# Side-chain substitutions in a nanobody directed at a DUF2384 domain-containing protein

A surface that mixes hydrophobic side chains, charged groups and exposed backbone poses a problem of chemical matching. A binder has to cover the nonpolar patches while replacing the hydrogen bonds to water that nearby polar groups give up. The site studied here, on a DUF2384 domain-containing protein from Actinomycetes, presented such a mixture across its helices, strands and loops.

All structures and effects described here are predictions from a structural model, and none was verified by experiment. Residues are numbered sequentially along each chain, not by an antibody convention.

Target sequence: MARSRQATENVRRALERDHGLLTEAEADALLGDQPRAGLVGVLRDGELRYPGFQCAGAGILSVMAPLLELARANGWDDSNVALWLFSPITSFGGSDRPMDHLDDAKALLAVAKDSFEAEW

Starting nanobody: QVQLQESGGGLVQAGGSLRLSCAASGSIFTPISAGWYRQAPGKQRELLASILNKRVINYADSVKDRFTISRDNAKNTVYLQINSLKPEDTAVYYCNSLYPSPDVSAKAYWGQGTQVTVSS

In silico complex, binder last:
Amino acid sequence: MARSRQATENVRRALERDHGLLTEAEADALLGDQPRAGLVGVLRDGELRYPGFQCAGAGILSVMAPLLELARANGWDDSNVALWLFSPITSFGGSDRPMDHLDDAKALLAVAKDSFEAEW
Amino acid sequence: QVQLQESGGGLVQAGGSLRLSCAASGSIFTPISAGWYRQAPGKQRELLASILNKRVINYADSVKDRFTISRDNAKNTVYLQINSLKPEDTAVYYCNSLYPSPDVSAKAYWGQGTQVTVSS
């Protein structure tokens, strides 16, 4: 699935508005030396930022690492994953977004597998 | 700018229950996420429970059958109900909350902690 520059920018703005985009310094302060491989990163003016939805308290949601591993294995970059997480999907009843199911790793990863592998 | 204050700790006999509260002041925003941690003497701070929005809830395996996190946005308060307490639960309990920032970033705040002591 091809993504337009406008769709990617709309997601970035929604993330800014609703969830914040942590700087590296803010992520360091919040997460310490926890691996960043389990975080979706987006670029803002050449700087890597981390949307706040994946940070629950001072921890990374445990589903993020296997989700990103699956995405990267299928050629999905972080912007595509963020867009997918934010978009309502019929697999969750049409009104829910994948991000609304971040506490159900089995269901989320099953839907992610179908979504990410379908484009190959 | 945001200030978090925990309450509800104290001395309790094994098998007992407590309800911890984390009240927030100084923010006009709803928090992105909140979490409860504990730290016993000589141990690292341990994430116990987290809540993203109102529905994405995660628990550490060690507490998932005994502890319940909830949030009351009208009172700007996050709760942790801690049941079936054991002497091993003795620790200082901390809340942490992540808030969006007006400059498109996010910031985490910690409370000062509340002591829970479980006697045998």

In the starting model, the binder's CDR1 lay against target H19, G52 and the C55–G57 loop, CDR2 reached toward target L102 and D103, and CDR3 met target L21, L22 and E26. Each design was made from, and compared with, the best one so far, called the working design.

## V104W

When V104W was introduced into CDR3, binding was predicted to weaken. The valine had rested against target E16 and R44 while its backbone hydrogen-bonded to that of target L21. The tryptophan variant could not be placed reliably on the target, perhaps because an indole was too bulky for this spot. The starting sequence remained the working design.

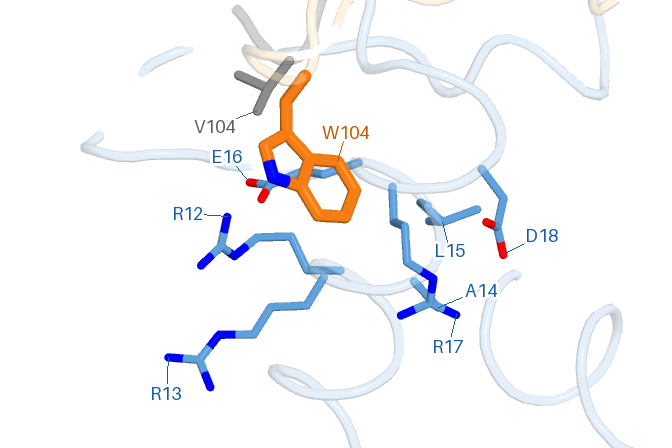
V104W superimposed on the earlier pose near target R13, E16 and R17, with the old side chain gray, the new one orange and target residues blue. Dashes in these pictures mark polar contacts in a single prediction; the text goes by what most predictions agree on, which may be fewer bonds.

## G35E

When G35E was put into CDR1, predicted affinity fell. The glycine had only grazed target G57, and the variant yielded no dependable model of the complex. A long, charged side chain may have found neither room nor a partner beside this loop. Glycine was retained.

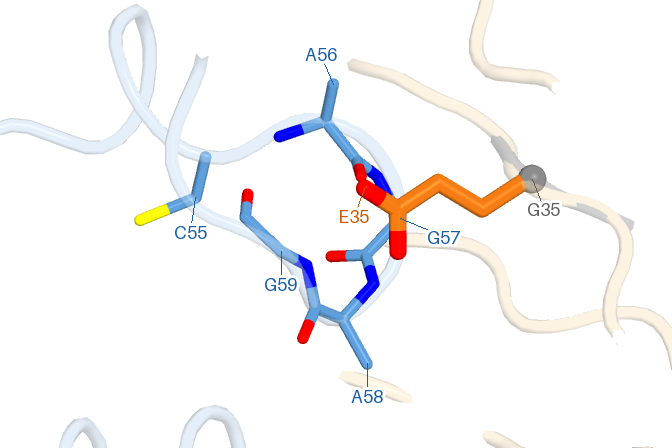
G35E superimposed on the earlier pose beside target C55–G59.

## S105L

S105L, in CDR3, likely disfavored complex formation. The serine had hydrogen-bonded to target E26, whereas the leucine variant had no well-defined binding position. Leucine cannot donate a side-chain hydrogen bond and would probably have crowded the carboxylate, so the loss was chemically plausible. Serine stayed.

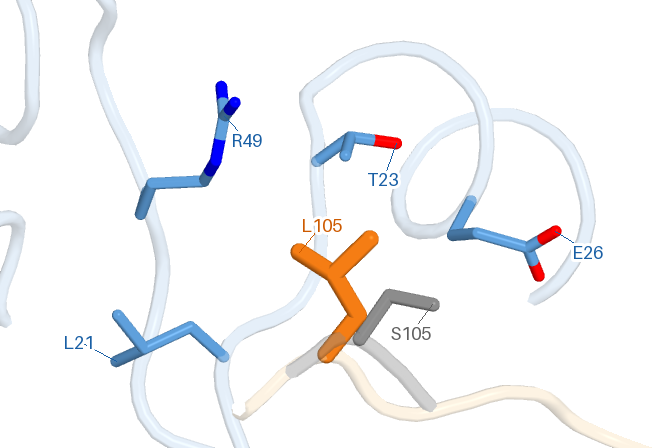
S105L with target L21, T23, E26 and R49.

## N58T

With N58T in CDR2, the modelled association seemed to hold. Asparagine and threonine each only brushed target L61, so exchanging one short polar residue for another altered little. The substitution was not adopted.

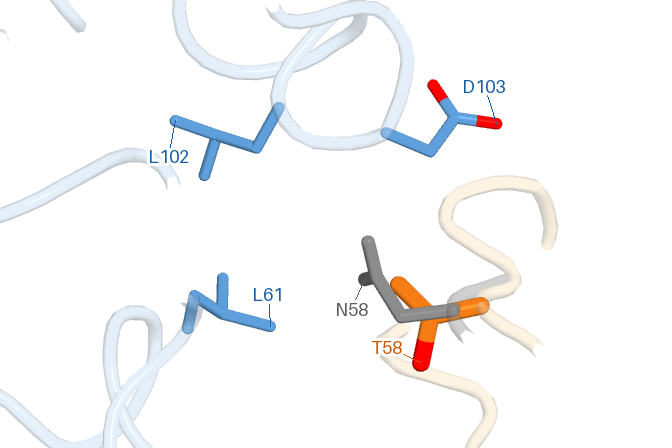
N58T with target L61, L102 and D103.

## L52T and K54L

When L52T and K54L were introduced together into CDR2, binding was predicted to improve greatly. L52 had leaned on target F53, and the smaller threonine met target A56 instead. K54 had lacked a consistent partner, whereas leucine lay against target H19 and M99. Binder L98 also gained contact with target C55. In exchange, binder S33 lost its hydrogen bond to the target C55 backbone, and binder R55 lost its salt bridge to target D96 and its contact with target D100.

Replacing an unengaged lysine with a leucine able to cover histidine and methionine may have outweighed these losses, but neither substitution was tested alone, so the credit could not be divided. The pair entered the working design.

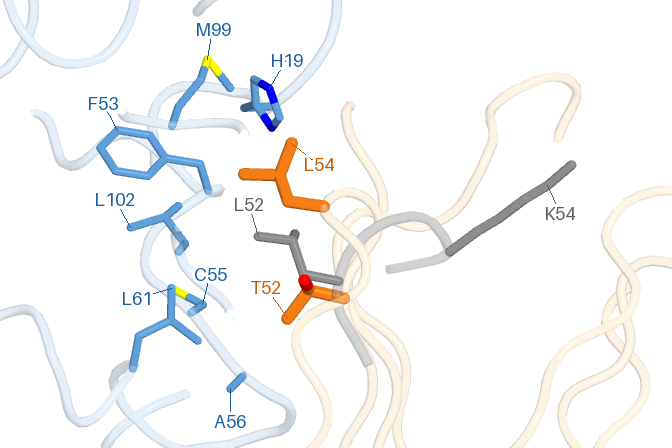
L52T and K54L with target H19, F53, A56 and M99.

## A106L

When A106L was put into CDR3, predicted affinity dropped. The alanine had sat against target L22, with its backbone hydrogen-bonded to target E26. Leucine kept L22 and reached target G20, but the hydrogen bond disappeared. Binder R55 gained a salt bridge to target D103, while binder L54 left target M99. The larger side chain may have pushed the loop out of its favored position, and it was discarded.

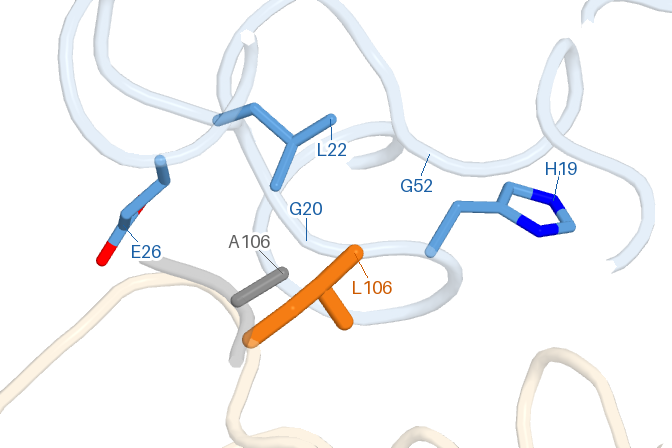
A106L with target G20, L22 and E26.

## A106G

A106G likely disfavored complex formation. Glycine gave up the alanine's contact with target L22 and its backbone hydrogen bond to target E26, merely skimming these residues and target L21. Binder S33 also lost contact with target A56. Together with the leucine result, this suggested that a methyl group was about the right size to seat the loop. Alanine was kept.

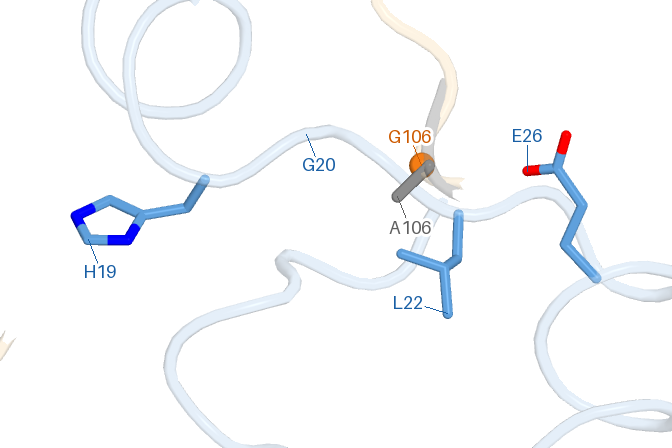
A106G with target H19, G20, L22 and E26.

## N58E

With N58E in CDR2, the modelled association seemed to improve. The asparagine had no persistent partner in the working design. Glutamate lay along target L61 and hydrogen-bonded to the backbone and side chain of target S62. Framework W110 of the binder gained contact with target A58, although binder T52 and L54 lost target A56 and M99, respectively.

Glutamate's extra length probably brought an acceptor to a site beyond the reach of asparagine or threonine. N58E was carried forward.

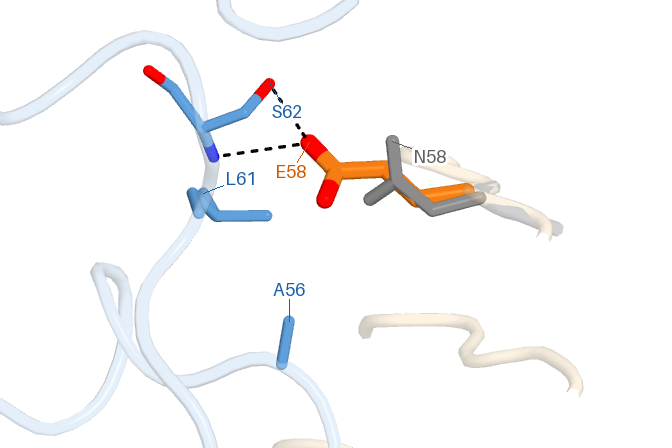
N58E with target A56, L61 and S62.

## V56N

When V56N was introduced into CDR2, binding was predicted to weaken sharply. The valine had nestled against target L61, L102 and D103. Asparagine still contacted L61 and D103, but traded the nonpolar contact with L102 for a hydrogen bond to its backbone. That bond apparently did not repay the cost of placing an amide between leucines. Valine was retained.

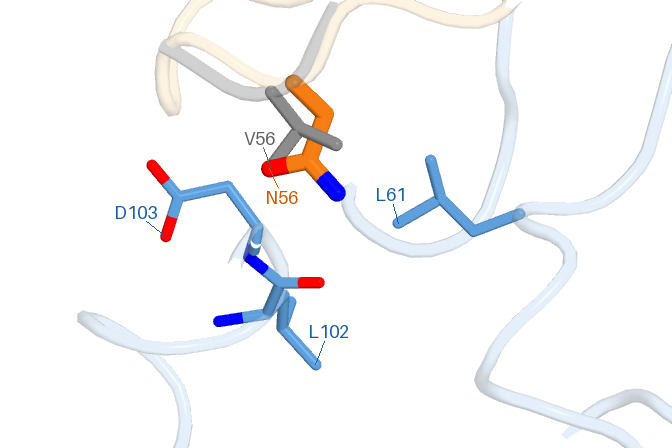
V56N with target L61, L102 and D103.

## S33N and T52I

When S33N in CDR1 and T52I in CDR2 were put into the binder together, predicted affinity fell steeply. S33 had hydrogen-bonded to the backbone of target G57, and T52 had lightly touched target C55 and L61. No reliable complex emerged for the variant. Both substitutions added bulk near the same target loop, but either could have been responsible, and neither was kept.

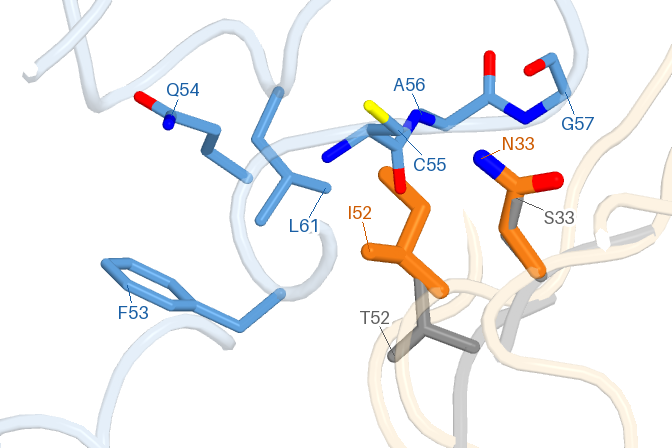
S33N and T52I superimposed on the earlier pose near target F53–G57 and L61.

## E58F

E58F, in CDR2, likely disfavored complex formation strongly. Phenylalanine lost the glutamate's contact with target L61 and its hydrogen bonds to target S62, and only grazed target A56. Binder T52 and L54 picked up target A56 and F53, respectively, but binder S33 lost its bond to the target G57 backbone and binder Y37 lost its hold on target A58. A ring unable to accept those hydrogen bonds seemed to unsettle the neighboring interface as well. Glutamate remained.

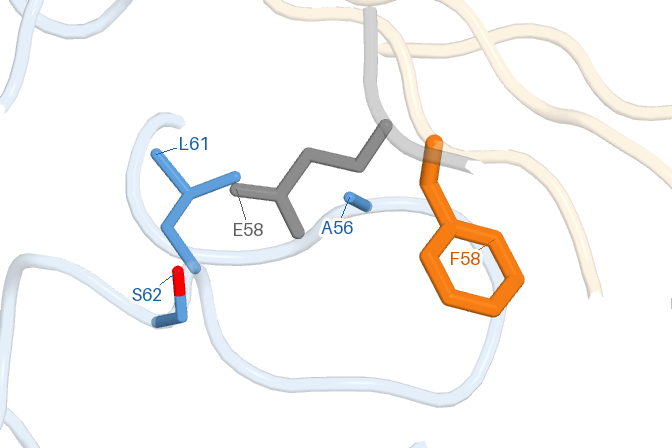
E58F with target A56, L61 and S62.

## A106W

With A106W in CDR3, the modelled association seemed to deteriorate severely. The alanine had fitted against target L22, whereas the tryptophan variant had no trustworthy bound arrangement. This agreed with the inference from leucine and glycine that the space suited a methyl group. The working design was unchanged.

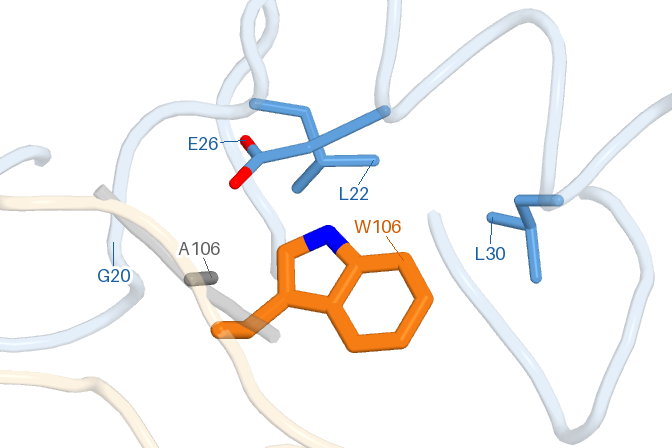
A106W with target G20, L22, E26 and L30.

## L98G

When L98G was introduced into CDR3, binding was predicted to weaken greatly. The leucine had covered target L30 and C55, and without it the binder could not be positioned with confidence. Glycine removed a hydrophobic contact and may also have loosened the loop. Leucine was kept.

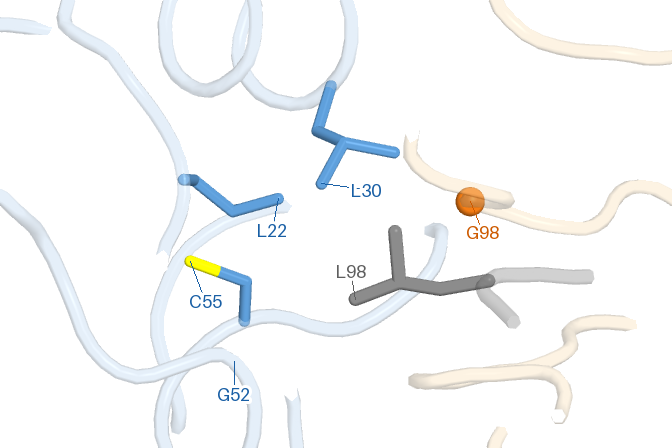
L98G with target L22, L30, G52 and C55.

## V104I

When V104I was put into CDR3, predicted affinity held. Like valine, isoleucine rested against target E16 and R44 and preserved the backbone hydrogen bond to target L21. Binder L54 regained target M99, without evident benefit. The position seemed to tolerate an extra carbon, though not an indole, and the substitution was not adopted.

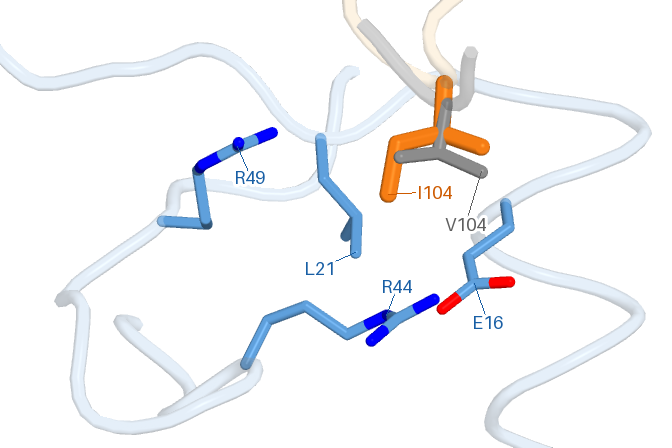
V104I with target E16, L21, R44 and R49.

## N96S

N96S, in CDR3, likely disfavored complex formation. The asparagine had made only glancing contact with target L30, G57 and A58, and serine made none that persisted. Binder N53 also lost a hydrogen bond to target H19. Such light local contacts explained the result poorly, although the amide may have helped to position the binder. Asparagine stayed.

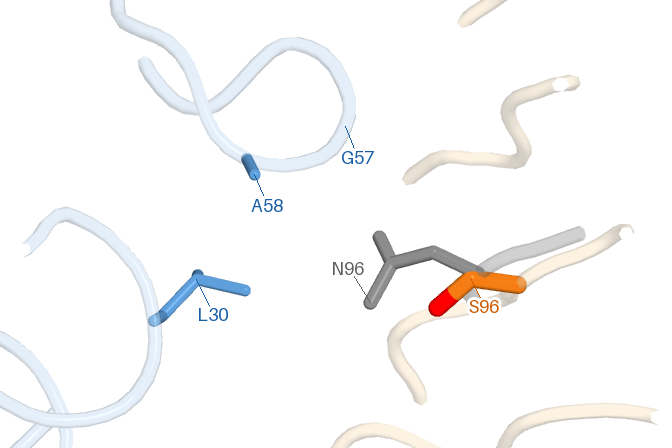
N96S with target L30, G57 and A58.

## V104G

With V104G in CDR3, the modelled association seemed to improve. Glycine lost the valine's contacts with target E16 and R44 but kept the backbone hydrogen bond to target L21, so no new contact accounted for the gain. Given the isoleucine and tryptophan results, the backbone may have been what mattered here, with glycine letting it settle more easily or leaving the charged target residues better hydrated. V104G joined the working design.

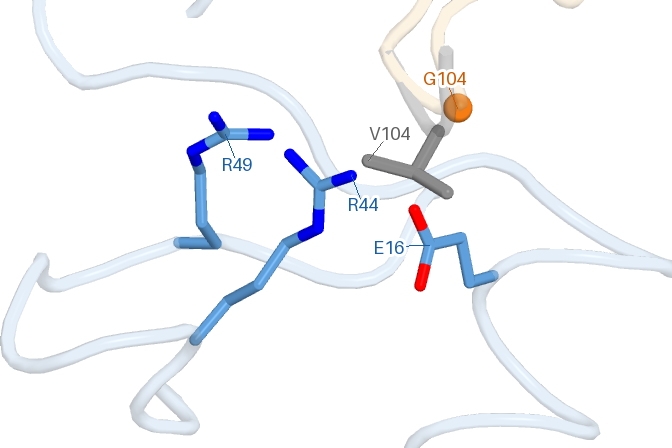
V104G with target E16, R44 and R49.

## S105T

When S105T was introduced into CDR3, binding was predicted to stay about the same. Threonine preserved the serine's hydrogen bond to target E26 and added some side-chain contact with it. Set beside the leucine result, this pointed to the hydroxyl as the useful feature. Serine was retained.

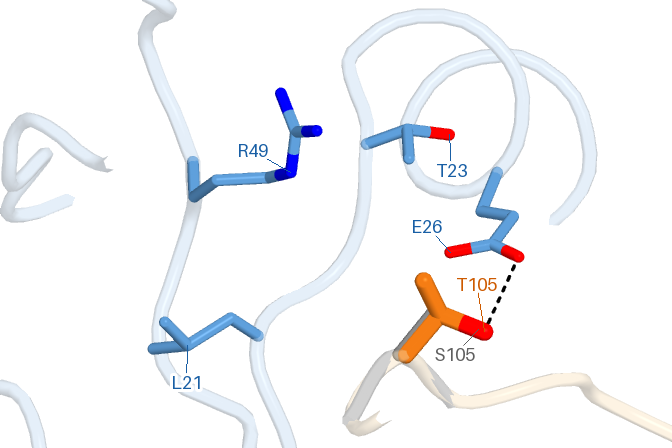
S105T with target L21, T23, E26 and R49.

## G35D and K107R

When G35D in CDR1 and K107R in CDR3 were put into the binder together, predicted affinity fell sharply. G35 had just reached target G57, and K107 had lain against target E26. The variant gave no credible bound structure. The earlier G35E result made the aspartate a reasonable suspect, but the arginine's contribution was unknown. Neither was adopted.

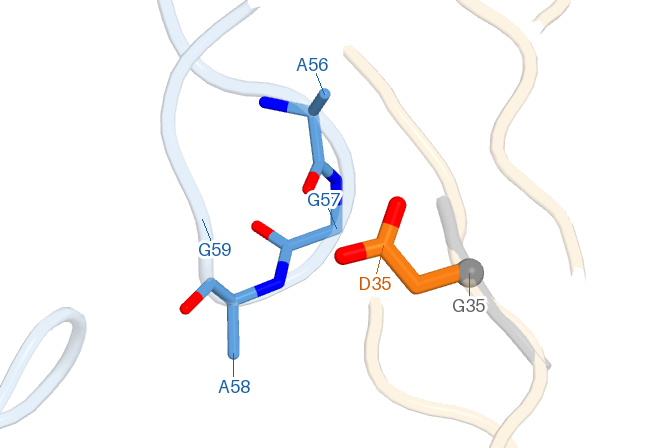
G35D superimposed on the earlier pose beside target A56–G59.

## N96D

N96D, in CDR3, likely disfavored complex formation strongly. In the current working design, the asparagine contacted target G57 and hydrogen-bonded to the backbone of target A58, whereas the aspartate variant's placement was unresolved. Aspartate has nearly the same shape, but it carries a charge and lacks the amide donor. With the serine result, this suggested a need for a neutral group of asparagine's reach. N96 was kept.

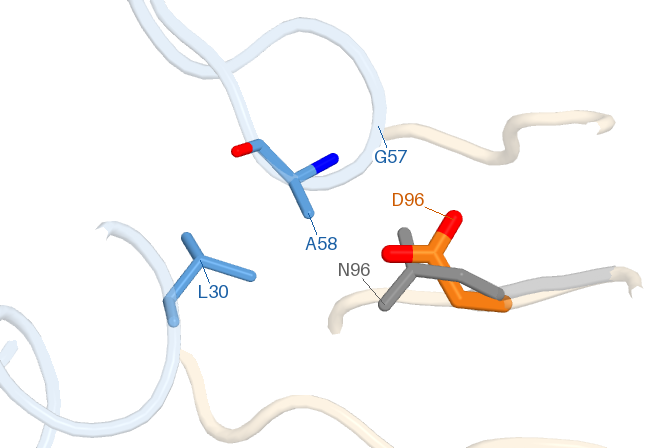
N96D superimposed on the earlier pose near target L30, G57 and A58.

## The final design

The best design overall carried L52T, K54L, N58E and V104G. It was predicted to bind far better than the starting nanobody, and its interface was modelled with confidence.

Final sequence: QVQLQESGGGLVQAGGSLRLSCAASGSIFTPISAGWYRQAPGKQRELLASITNLRVIEYADSVKDRFTISRDNAKNTVYLQINSLKPEDTAVYYCNSLYPSPDGSAKAYWGQGTQVTVSS

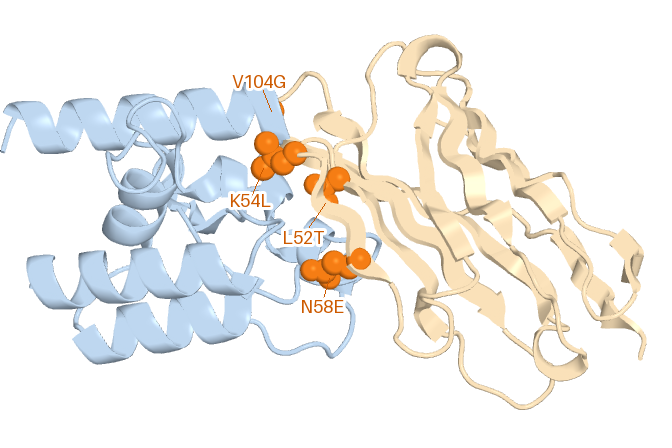
The final complex, with the target pale blue, the binder pale orange and the side chains that differ from the start as orange spheres.

## What the target asked of a binder

The predictions favored aliphatic side chains over the target's nonpolar patches: binder V56 against target L61 and L102, and binder L98 against target L22 and C55. Binder L54, beside target H19, was favored as a pair with T52. Binder I32, Y37, N53 and W110 also contributed contacts to the final model but were never varied.

The favored polar groups were specific in length and charge. They were a glutamate at binder position 58 to reach target S62, a neutral asparagine at 96 by the target A58 backbone, and a serine or threonine at 105 for target E26.

Elsewhere in the binder, the predictions favored small residues: glycine at 35, glycine at 104, where the backbone paired with target L21, and alanine at 106 against target L22. They argued against aromatic rings at 58, 104 and 106, acids at 35 and 96, an amide at 56, leucine at 105 or 106, and glycine at 98 or 106.